Researcher: The difficulty with this site is its mixture. Basic side chains crowd the middle, a few acidic ones sit at the edge, and between them lie exposed aromatic rings and a stretch of strand. A binder has to cover grease and answer charge within one footprint. The target is the catalytic domain of a D-isomer specific 2-hydroxyacid dehydrogenase from Thiohalomonas denitrificans, and the binder is an antibody Fv.

Target sequence: MAMNVMVVDAGYLAGEADFPALEADRFGWSQYGETPVAEVPERCWRSHIVVTAATPLDAATLDALPKLKMVAVAGGECAHIDIEAAQSRGVAVCHVPETHPHKPADAERICHETVANINAFLRGEERNRVC

Starting heavy-chain and light-chain sequences: VH: QVQLVQSGSEVKKPGASVKVSCKASGYSSTDAVFSWVRQAPGQGLEWMGWIIPESGYAKYGNNLQGRVTVTTDTSTATAYMEVRSLTSDDTAVYYCARWNVYDFDLILAVWGQGTLVTVSS VL: DVVMTQSPLSLPVTLGQPASISCRSSQSLVQFFGNAYLNWFQQRPGQSPRRLIYKASNRDSGVPDRFSGSGSGTTFTLKISRVEAEDVGIYYCMQSLILPLTFGQGTKVEIK

Predicted complex (target, then binder):
């Protein structure tokens, strides 16, 4: 199954690390350094997976993303995600426990674990789920 | 095969509102995205907006100044587009187009027949 | 908004000869798998628009193979290898990457 992955705020990560390649060869990967909240619907309406370090996804934003299957939080904190709204819409949410995107030492682990969470999701496995 | 049948032509005075309907035949509308596009006489195509029926989310073109509302009635598989505070610049053929939310490749692949709205004093 | 610019705006053609229409976007339309989210539409006189090409180069079902699309990034071309009388009408490009969806100005194709 071909999946579109969008990183909305890659510039929020403080360290010198890149997201590793996904295992599946049927992915599309795109990034923005930052995305104003109002532009999330404009940029992500085709996206199945959204990666966010700090950009909010509230219920209204989730309603604008008809293809969304998963939110991958690039860090440990999920306060910027309306978890209840995601759950009620069948949207999986994963995170990277005990990390912070502004902490440079965490950057490599955040990128590696975010991709691992996405790979698990695509295999139908649960990994680091919040919901 | 999905077919889109729109309501008939209308003549309106400046300051009035118009509401155009678009009925999809043969399918549930819960997986559909209905888009609206208008075309002034002798002019190009302008995307007006769309609605995602399952969530009710609507997005509009940035130049419409909050005058447009799109809605859907899933029980009748019908989408509606309303333009308020009409001026002569709103004289156009209004098209609906429908897209299945599960197939990106079908964006604007199916169109209604168009509805002429004439605004004159 | 992504601005779409077509050229030429008027294209008189001779039957049986090739025709070419250009479309330029104000930002790249390439994302995900390297797809370019550029569409081409034909509007025959008095008719609704009909989609011909999606994702820059894919013909819709029932579209004759004399129509082809090419390009990537910000620059795209629709070609008709041999123009037929039924090809008269207005051709539009449209980007479908960033909302709002935006069209080019149109290119009127007519037989000279």
């Amino acid at each position: 199954m071909a999946m579109n992955v969008m990183v909305v705020d890659a510039g929020y990560l403080a360290g010198e690390a890149d997201f590793p390649a996904l295992e599946a060869d049927r992915f599309g990967w795109s990034q923005y350094g930052e995305t104003p909240v109002a532009e999330v619907p404009e940029r992500c309406w085709r996206s199945h997976i959204v990666v966010t370090a700090a950009t909010p996804l509230d219920a209204a934003t989730l309603d604008a993303l008809p293809k969304l299957k998963m939110v991958a939080v690039a860090g440990g904190e999920c306060a910027h995600i309306d978890i209840e709204a995601a759950q009620s819409r069948g949207v999986a949410v994963c995170h990277v426990p005990e990390t912070h995107p502004h902490k440079p030492a965490d950057a490599e682990r955040i990128c590696h674990e975010t991709v691992a969470n996405i790979n698990a999701f695509l295999r139908g496995e649960e990994r680091n789920r919040v919901c | 095969q999905v077919q889109l049948v729109q309501s008939g032509s209308e003549v309106k005075k400046p300051g009035a509102s118009v509401k155009v309907s678009c009925k999809a035949s043969g399918y549930s509308s819960t997986d559909a995205v209905f888009s609206w596009v208008r075309q002034a006489p002798g002019q190009g195509l302008e995307w007006m907006g769309w609605i995602i029926p399952e969530s009710g989310y609507a997005k509009y073109g940035n130049n419409l100044q909050g005058r447009v509302t799109v809605t859907t009635d899933t029980s009748t598989a019908t989408a509606y587009m309303e333009v308020r505070s009409l001026t002569s610049d709103d004289t156009a053929v209004y098209y609906c187009a429908r897209w299945n939310v599960y197939d990106f490749d079908l964006i604007l692949a199916v169109w209604g027949q168009g509805t002429l709205v004439t605004v004159s004093s | 908004d992504v601005v779409m610019t077509q050229s030429p705006l008027s294209l008189p053609v001779t039957l049986g000869q090739p025709a070419s229409i250009s479309c330029r976007s104000s930002q790249s339309l390439v994302q995900f798998f390297g797809n370019a989210y550029l569409n081409w539409f034909q509007q025959r006189p008095g008719q609704s628009p009909r989609r011909l090409i999606y994702k820059a180069s894919n013909r819709d079902s029932g579209v004759p193979d004399r129509f082809s699309g090419s390009g990537s990034g910000t620059t795209f071309t629709l070609k008709i290898s041999r123009v037929e009388a039924e090809d008269v009408g207005i051709y539009y490009c449209m980007q479908s990457l960033i909302l709002p969806l935006t069209f080019g100005q149109g290119t009127k194709v007519e037989i000279k």

Modeller: Every structure and outcome here is computed; no assay stands behind any of it. Numbering runs sequentially along each chain. In the starting model, the heavy-chain faces target Trp45, Asp63, Pro66 and Lys67, while the light-chain covers the strands around Asn4 and Gly28 and reaches Glu42, Arg43 and Arg46.

Researcher: Start with heavy-chain Val101→Ile in CDR-H3. What does the valine do?

Modeller: It rests against target Pro66, and its backbone hydrogen-bonds to Lys67. With isoleucine the modelled interface improves plainly, so this mutation is carried forward. Both contacts persist, and light-chain Phe32 now also touches target Arg46. Isoleucine's slightly larger greasy surface probably suits the proline.

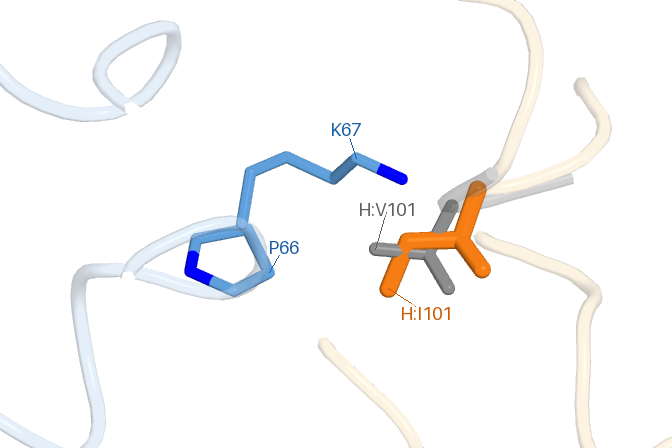
Heavy-chain Val101→Ile, with the old side chain gray, the new one orange, and target Pro66 and Lys67 blue. Here and below, any dashes link polar atoms that lie close in one sampled model; the discussion ignores those that don't recur across predictions.

Researcher: Next, a pair: heavy-chain Ser55→Val / light-chain Leu99→Ile.

Modeller: Ser55, in CDR-H2, hydrogen-bonds through its side chain to the backbone of target Asp63. Leu99, in CDR-L3, pairs backbone to backbone with Glu42 and lies against Glu42 and Trp45. The design is expected to reduce affinity sharply, and the incumbent stays. The model gives no reliable placement, so there are no new contacts to read. Valine's side chain cannot hydrogen-bond, which may contribute, but the two mutations can't be separated.

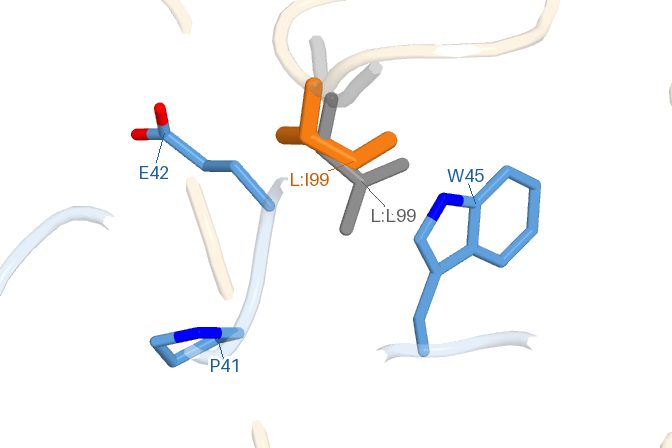
Light-chain Leu99→Ile, near target Pro41, Glu42 and Trp45.

Researcher: Then heavy-chain Ile52→Arg / light-chain Phe32→Leu.

Modeller: Ile52, in CDR-H2, sits against target Ala64 and Pro66. Phe32, in CDR-L1, spreads over Asn4, Val5, Met6, Gly28, Ser30 and Arg46, while its backbone bonds to Trp29 and Ser30. The modelled interface deteriorates severely, and the incumbent is kept. Again the binder is not placed reliably. Arginine puts charge where a greasy side chain was, and leucine gives up an aromatic ring; this design can't say which matters more.

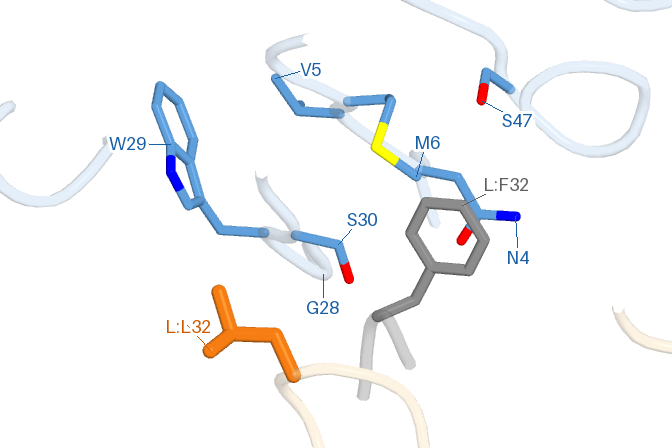
Light-chain Phe32→Leu, laid onto the earlier design's pose, near target Asn4, Val5, Met6, Gly28, Trp29, Ser30 and Ser47.

Researcher: What about light-chain Leu97→Val, on its own in CDR-L3?

Modeller: Leu97 is recorded only through its backbone, which hydrogen-bonds to target Trp45. The mutation is expected to reduce affinity, by a clear but not drastic margin, so the incumbent remains. Val97 keeps that bond. The losses are next door in CDR-L1: Gln31 drops its contacts with Ser30 and Tyr32, and Phe32 trades its backbone bond with Trp29 for packing against it. Why a smaller side chain at 97 would disturb that loop, the contacts don't show.

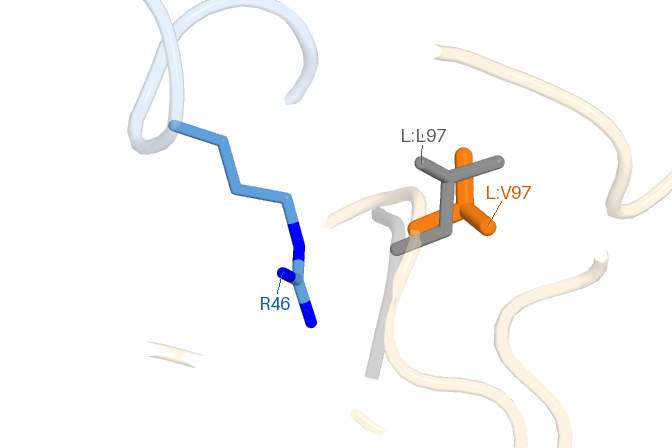
Light-chain Leu97→Val, beside target Arg46.

Researcher: And light-chain Phe32→Leu with nothing else changed?

Modeller: The phenylalanine is the one just described, covering the strand residues and bonded through its backbone to Trp29 and Ser30. Affinity is expected to fall sharply, and the incumbent stands. No dependable pose emerges. Since this mutation is alone, the predicted loss belongs to it; leucine is smaller and lacks the ring, so it probably covers this broad patch poorly.

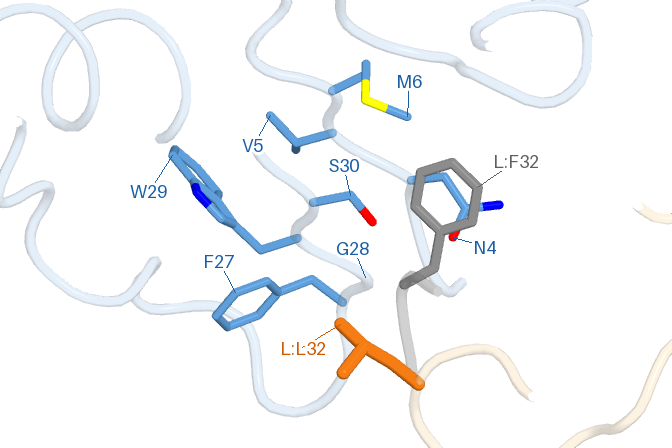
Light-chain Phe32→Leu, near target Asn4, Val5, Met6, Phe27, Gly28, Trp29 and Ser30.

Researcher: Now two tyrosines: light-chain Phe33→Tyr / Leu99→Tyr.

Modeller: Phe33, in CDR-L1, touches target Ala2, Met3, Arg26, Phe27 and Gly28. Leu99 holds Glu42 and Trp45 as before. The modelled interface deteriorates drastically, leaving the incumbent in place. The binder shifts to a different pose, with Tyr33 near Gly11 and Tyr12 and Tyr99 near Ala38 and Pro41. Tyrosine is bulkier and more polar than either original, but the pair doesn't reveal which change displaces the binder.

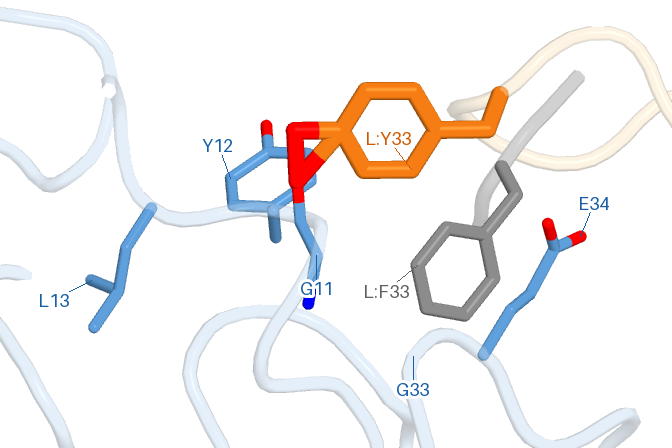
Light-chain Phe33→Tyr, with the old binder laid onto the new pose, near target Gly11, Tyr12, Leu13, Gly33 and Glu34.

Researcher: Take heavy-chain Ser55→Asn, a polar-for-polar swap.

Modeller: Ser55 both contacts target Asp63 and hydrogen-bonds to its backbone. The predicted affinity is essentially unchanged, and the incumbent is retained. Asn55 keeps the hydrogen bond but loses the packing, and heavy-chain Ile52 lets go of Ala64. Keeping a side chain that can hydrogen-bond probably accounts for the tolerance.

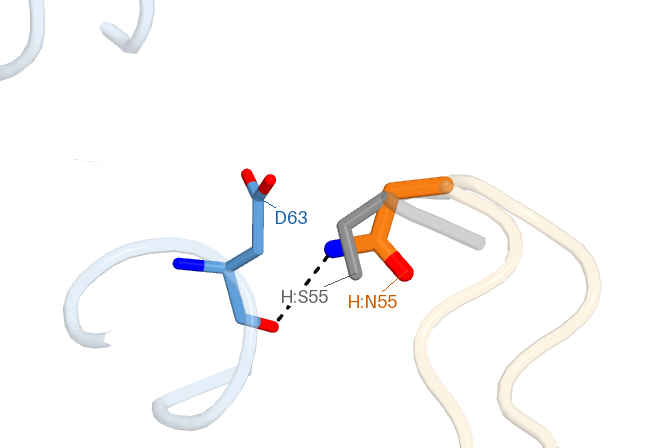
Heavy-chain Ser55→Asn, beside target Asp63.

Researcher: Next, light-chain Phe33→Gln / Ser96→Asp.

Modeller: Phe33 has its cluster around target Ala2 and Phe27. Ser96, in CDR-L3, hydrogen-bonds to Arg46 through both backbone and side chain. This design is expected to enhance affinity plainly, and both mutations join the incumbent. Asp96 forms a salt bridge with Arg46 and keeps the backbone bond. Gln33 touches only Phe27, hydrogen-bonding to its backbone. Nearby, heavy-chain Phe104 gains Trp45 while Trp99 loses it. Opposite charges at Arg46 are the likeliest help, though the pair is not separated.

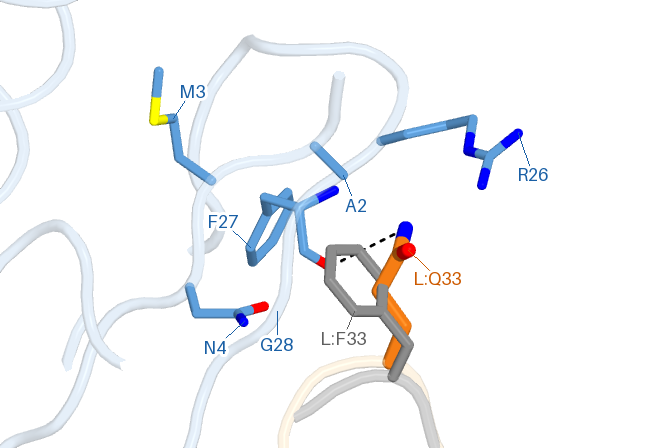
Light-chain Phe33→Gln, near target Ala2, Met3, Asn4, Arg26, Phe27 and Gly28.

Researcher: From there, heavy-chain Phe104→Glu / light-chain Gln33→Glu.

Modeller: Phe104, in CDR-H3, lies across target Trp45, Arg46 and Lys67; Gln33 is on Phe27. The modelled interface improves plainly again, and both glutamates are carried forward. Glu104 forms salt bridges with Arg46 and Lys67, and Glu33 forms one with Arg26 while touching Ala2 and Phe27. Heavy-chain Trp99 returns to Trp45, and Ile101 reaches Lys67. Acid facing base is the natural inference, with the credit shared.

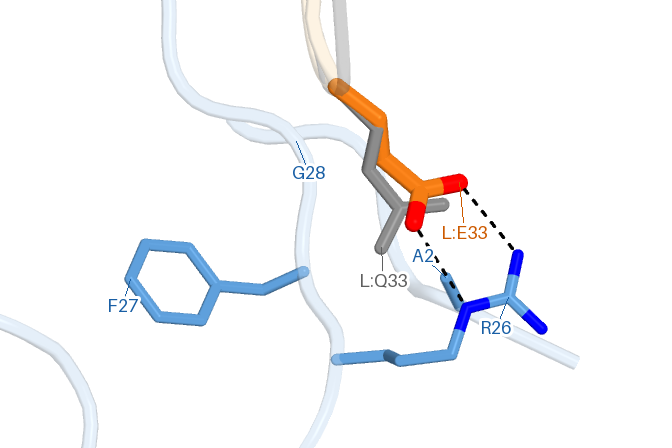
Light-chain Gln33→Glu, near target Ala2, Arg26, Phe27 and Gly28.

Researcher: Against this new background, does light-chain Phe32→Leu behave differently?

Modeller: Phe32 still covers target Asn4, Met6, Gly28, Ser30 and Arg46, with backbone bonds to Trp29 and Ser30. The mutation is still expected to reduce affinity greatly, so the incumbent holds. This time Leu32 is placed, but it touches only Trp29, keeping the backbone pairing there. Gln31 loses Ser30 and Tyr32, and Glu33 loses its salt bridge with Arg26. The smaller side chain again seems unable to cover the patch.

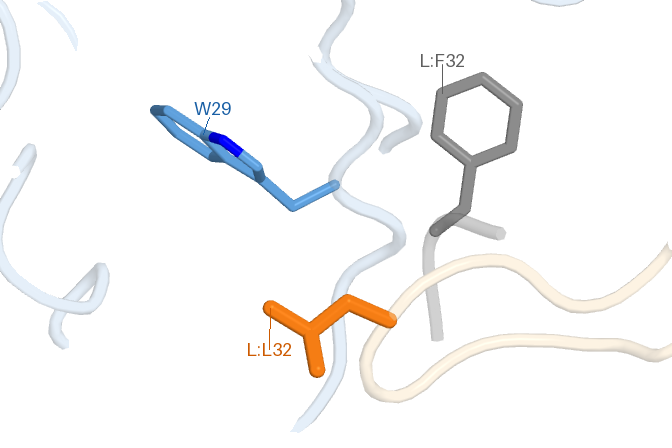
Light-chain Phe32→Leu, with the old binder laid onto the new pose, beside target Trp29.

Researcher: Heavy-chain Ile107→Thr / light-chain Ile98→Arg?

Modeller: Ile107, in CDR-H3, sits on target Trp45, and Ile98, in CDR-L3, on Arg43. The modelled interface deteriorates clearly, and the incumbent is unchanged. Thr107 stays on Trp45. Arg98 hydrogen-bonds to Tyr32 but lies close to Arg43, where two positive charges should repel. Heavy-chain Asp105 gains salt bridges with Arg46 and Lys67, yet Lys59 loses Glu42 and Ile101 loses its backbone bond to Lys67. Neither mutation can be blamed alone.

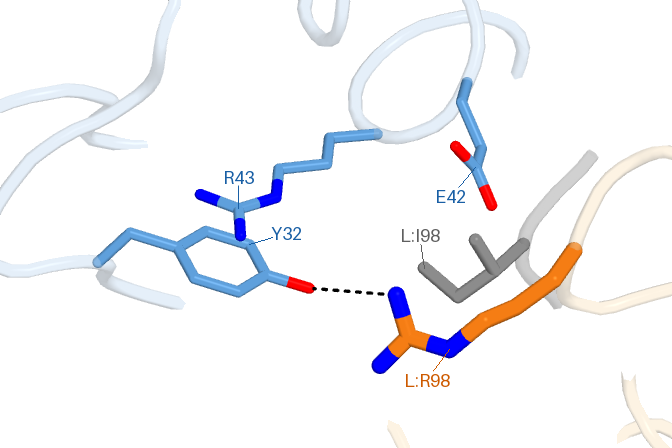
Light-chain Ile98→Arg, near target Tyr32, Glu42 and Arg43.

Researcher: Heavy-chain Tyr57→Arg / light-chain Leu97→Ile?

Modeller: Tyr57, in CDR-H2, covers target Asp63 and Ala64; Leu97 has its backbone bond to Trp45. Affinity is expected to drop sharply, and the incumbent survives. Arg57 stays by Asp63 without a recorded salt bridge and loses Ala64. Ile97 loses the backbone bond, leaving only faint contact with Glu42, Trp45 and Arg46. That lost bond may matter, but the mutations are tested together.

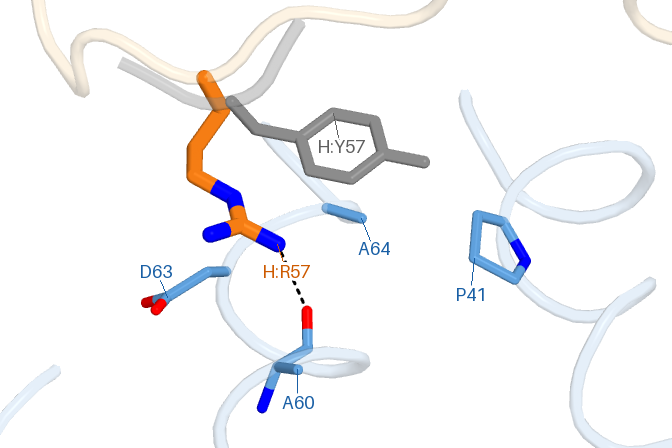
Heavy-chain Tyr57→Arg, near target Pro41, Ala60, Asp63 and Ala64.

Researcher: Heavy-chain Tyr102→Thr / light-chain Gln31→His?

Modeller: Tyr102, in CDR-H3, makes only marginal contact with target Met1. Gln31, in CDR-L1, rests on Ser30 and hydrogen-bonds to Tyr32. The modelled interface deteriorates severely; the incumbent stays. Thr102 has no lasting contact, and His31 keeps Ser30, now with a hydrogen bond, but loses Tyr32. Those changes look too small to explain so large a predicted drop.

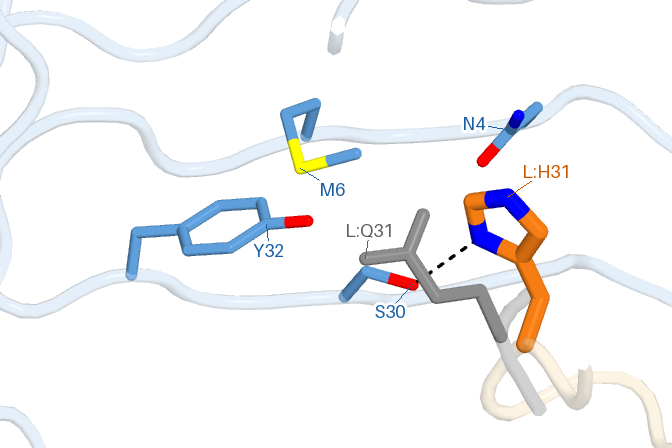
Light-chain Gln31→His, near target Asn4, Met6, Ser30 and Tyr32.

Researcher: And heavy-chain Ser55→Asp / light-chain Glu33→Gln?

Modeller: Ser55 hydrogen-bonds to the backbone of target Asp63, and Glu33 pairs with Arg26 beside Ala2 and Phe27. The design is expected to reduce affinity plainly, so the incumbent is not replaced. Asp55 sits near Asp63, negative against negative, and Gln33 keeps only Phe27. Both changes look unfavorable on charge, but their shares are unknown.

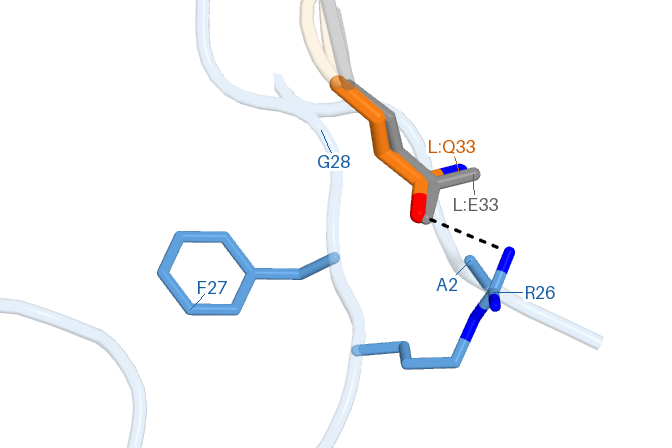
Light-chain Glu33→Gln, near target Ala2, Arg26, Phe27 and Gly28.

Researcher: Which design finishes best, and what does this target want?

Modeller: The best is the incumbent carrying heavy-chain Val101→Ile and Phe104→Glu with light-chain Phe33→Glu and Ser96→Asp. Its predicted affinity is far better than the start's.

Final heavy-chain and light-chain sequences: VH: QVQLVQSGSEVKKPGASVKVSCKASGYSSTDAVFSWVRQAPGQGLEWMGWIIPESGYAKYGNNLQGRVTVTTDTSTATAYMEVRSLTSDDTAVYYCARWNIYDEDLILAVWGQGTLVTVSS VL: DVVMTQSPLSLPVTLGQPASISCRSSQSLVQFEGNAYLNWFQQRPGQSPRRLIYKASNRDSGVPDRFSGSGSGTTFTLKISRVEAEDVGIYYCMQDLILPLTFGQGTKVEIK

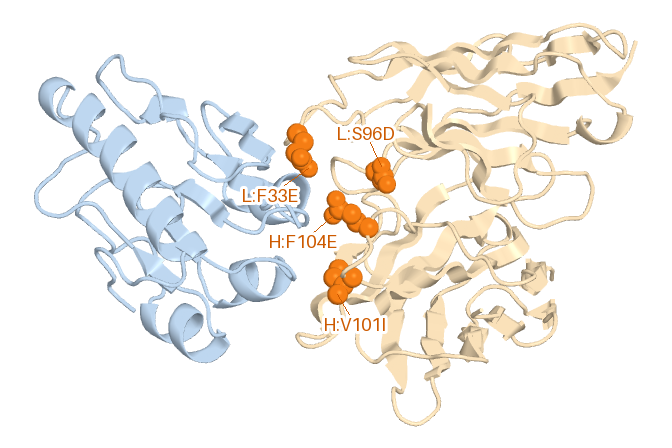
The whole final complex, with the target pale blue, the binder pale orange, and the side chains that differ from the start shown as orange spheres.

Modeller: The predictions favor an aromatic anchor at light-chain 32, over the strands; leucine fails there every time, twice as the only change. They favor acids facing the basic patch: light-chain 96 toward Arg46, light-chain 33 toward Arg26, heavy-chain 104 toward Arg46 and Lys67. Those gains came in pairs, so each acid's share is uncertain. Heavy-chain 101 prefers isoleucine over valine against Pro66. Heavy-chain 55 wants a small polar residue: serine and asparagine are about equal, while valine and aspartate appear only in losing pairs. Light-chain 97 is best left as leucine, since valine alone is worse. Leucine at light-chain 99 and tyrosine at heavy-chain 57 also look worth keeping, on paired evidence only. Heavy-chain Trp50, Trp99 and Lys59 contact Trp45 and Glu42 but are never varied, so their weight is unknown. What to avoid is shrinking the anchor and, more tentatively, setting like charges together near Arg43 or Asp63.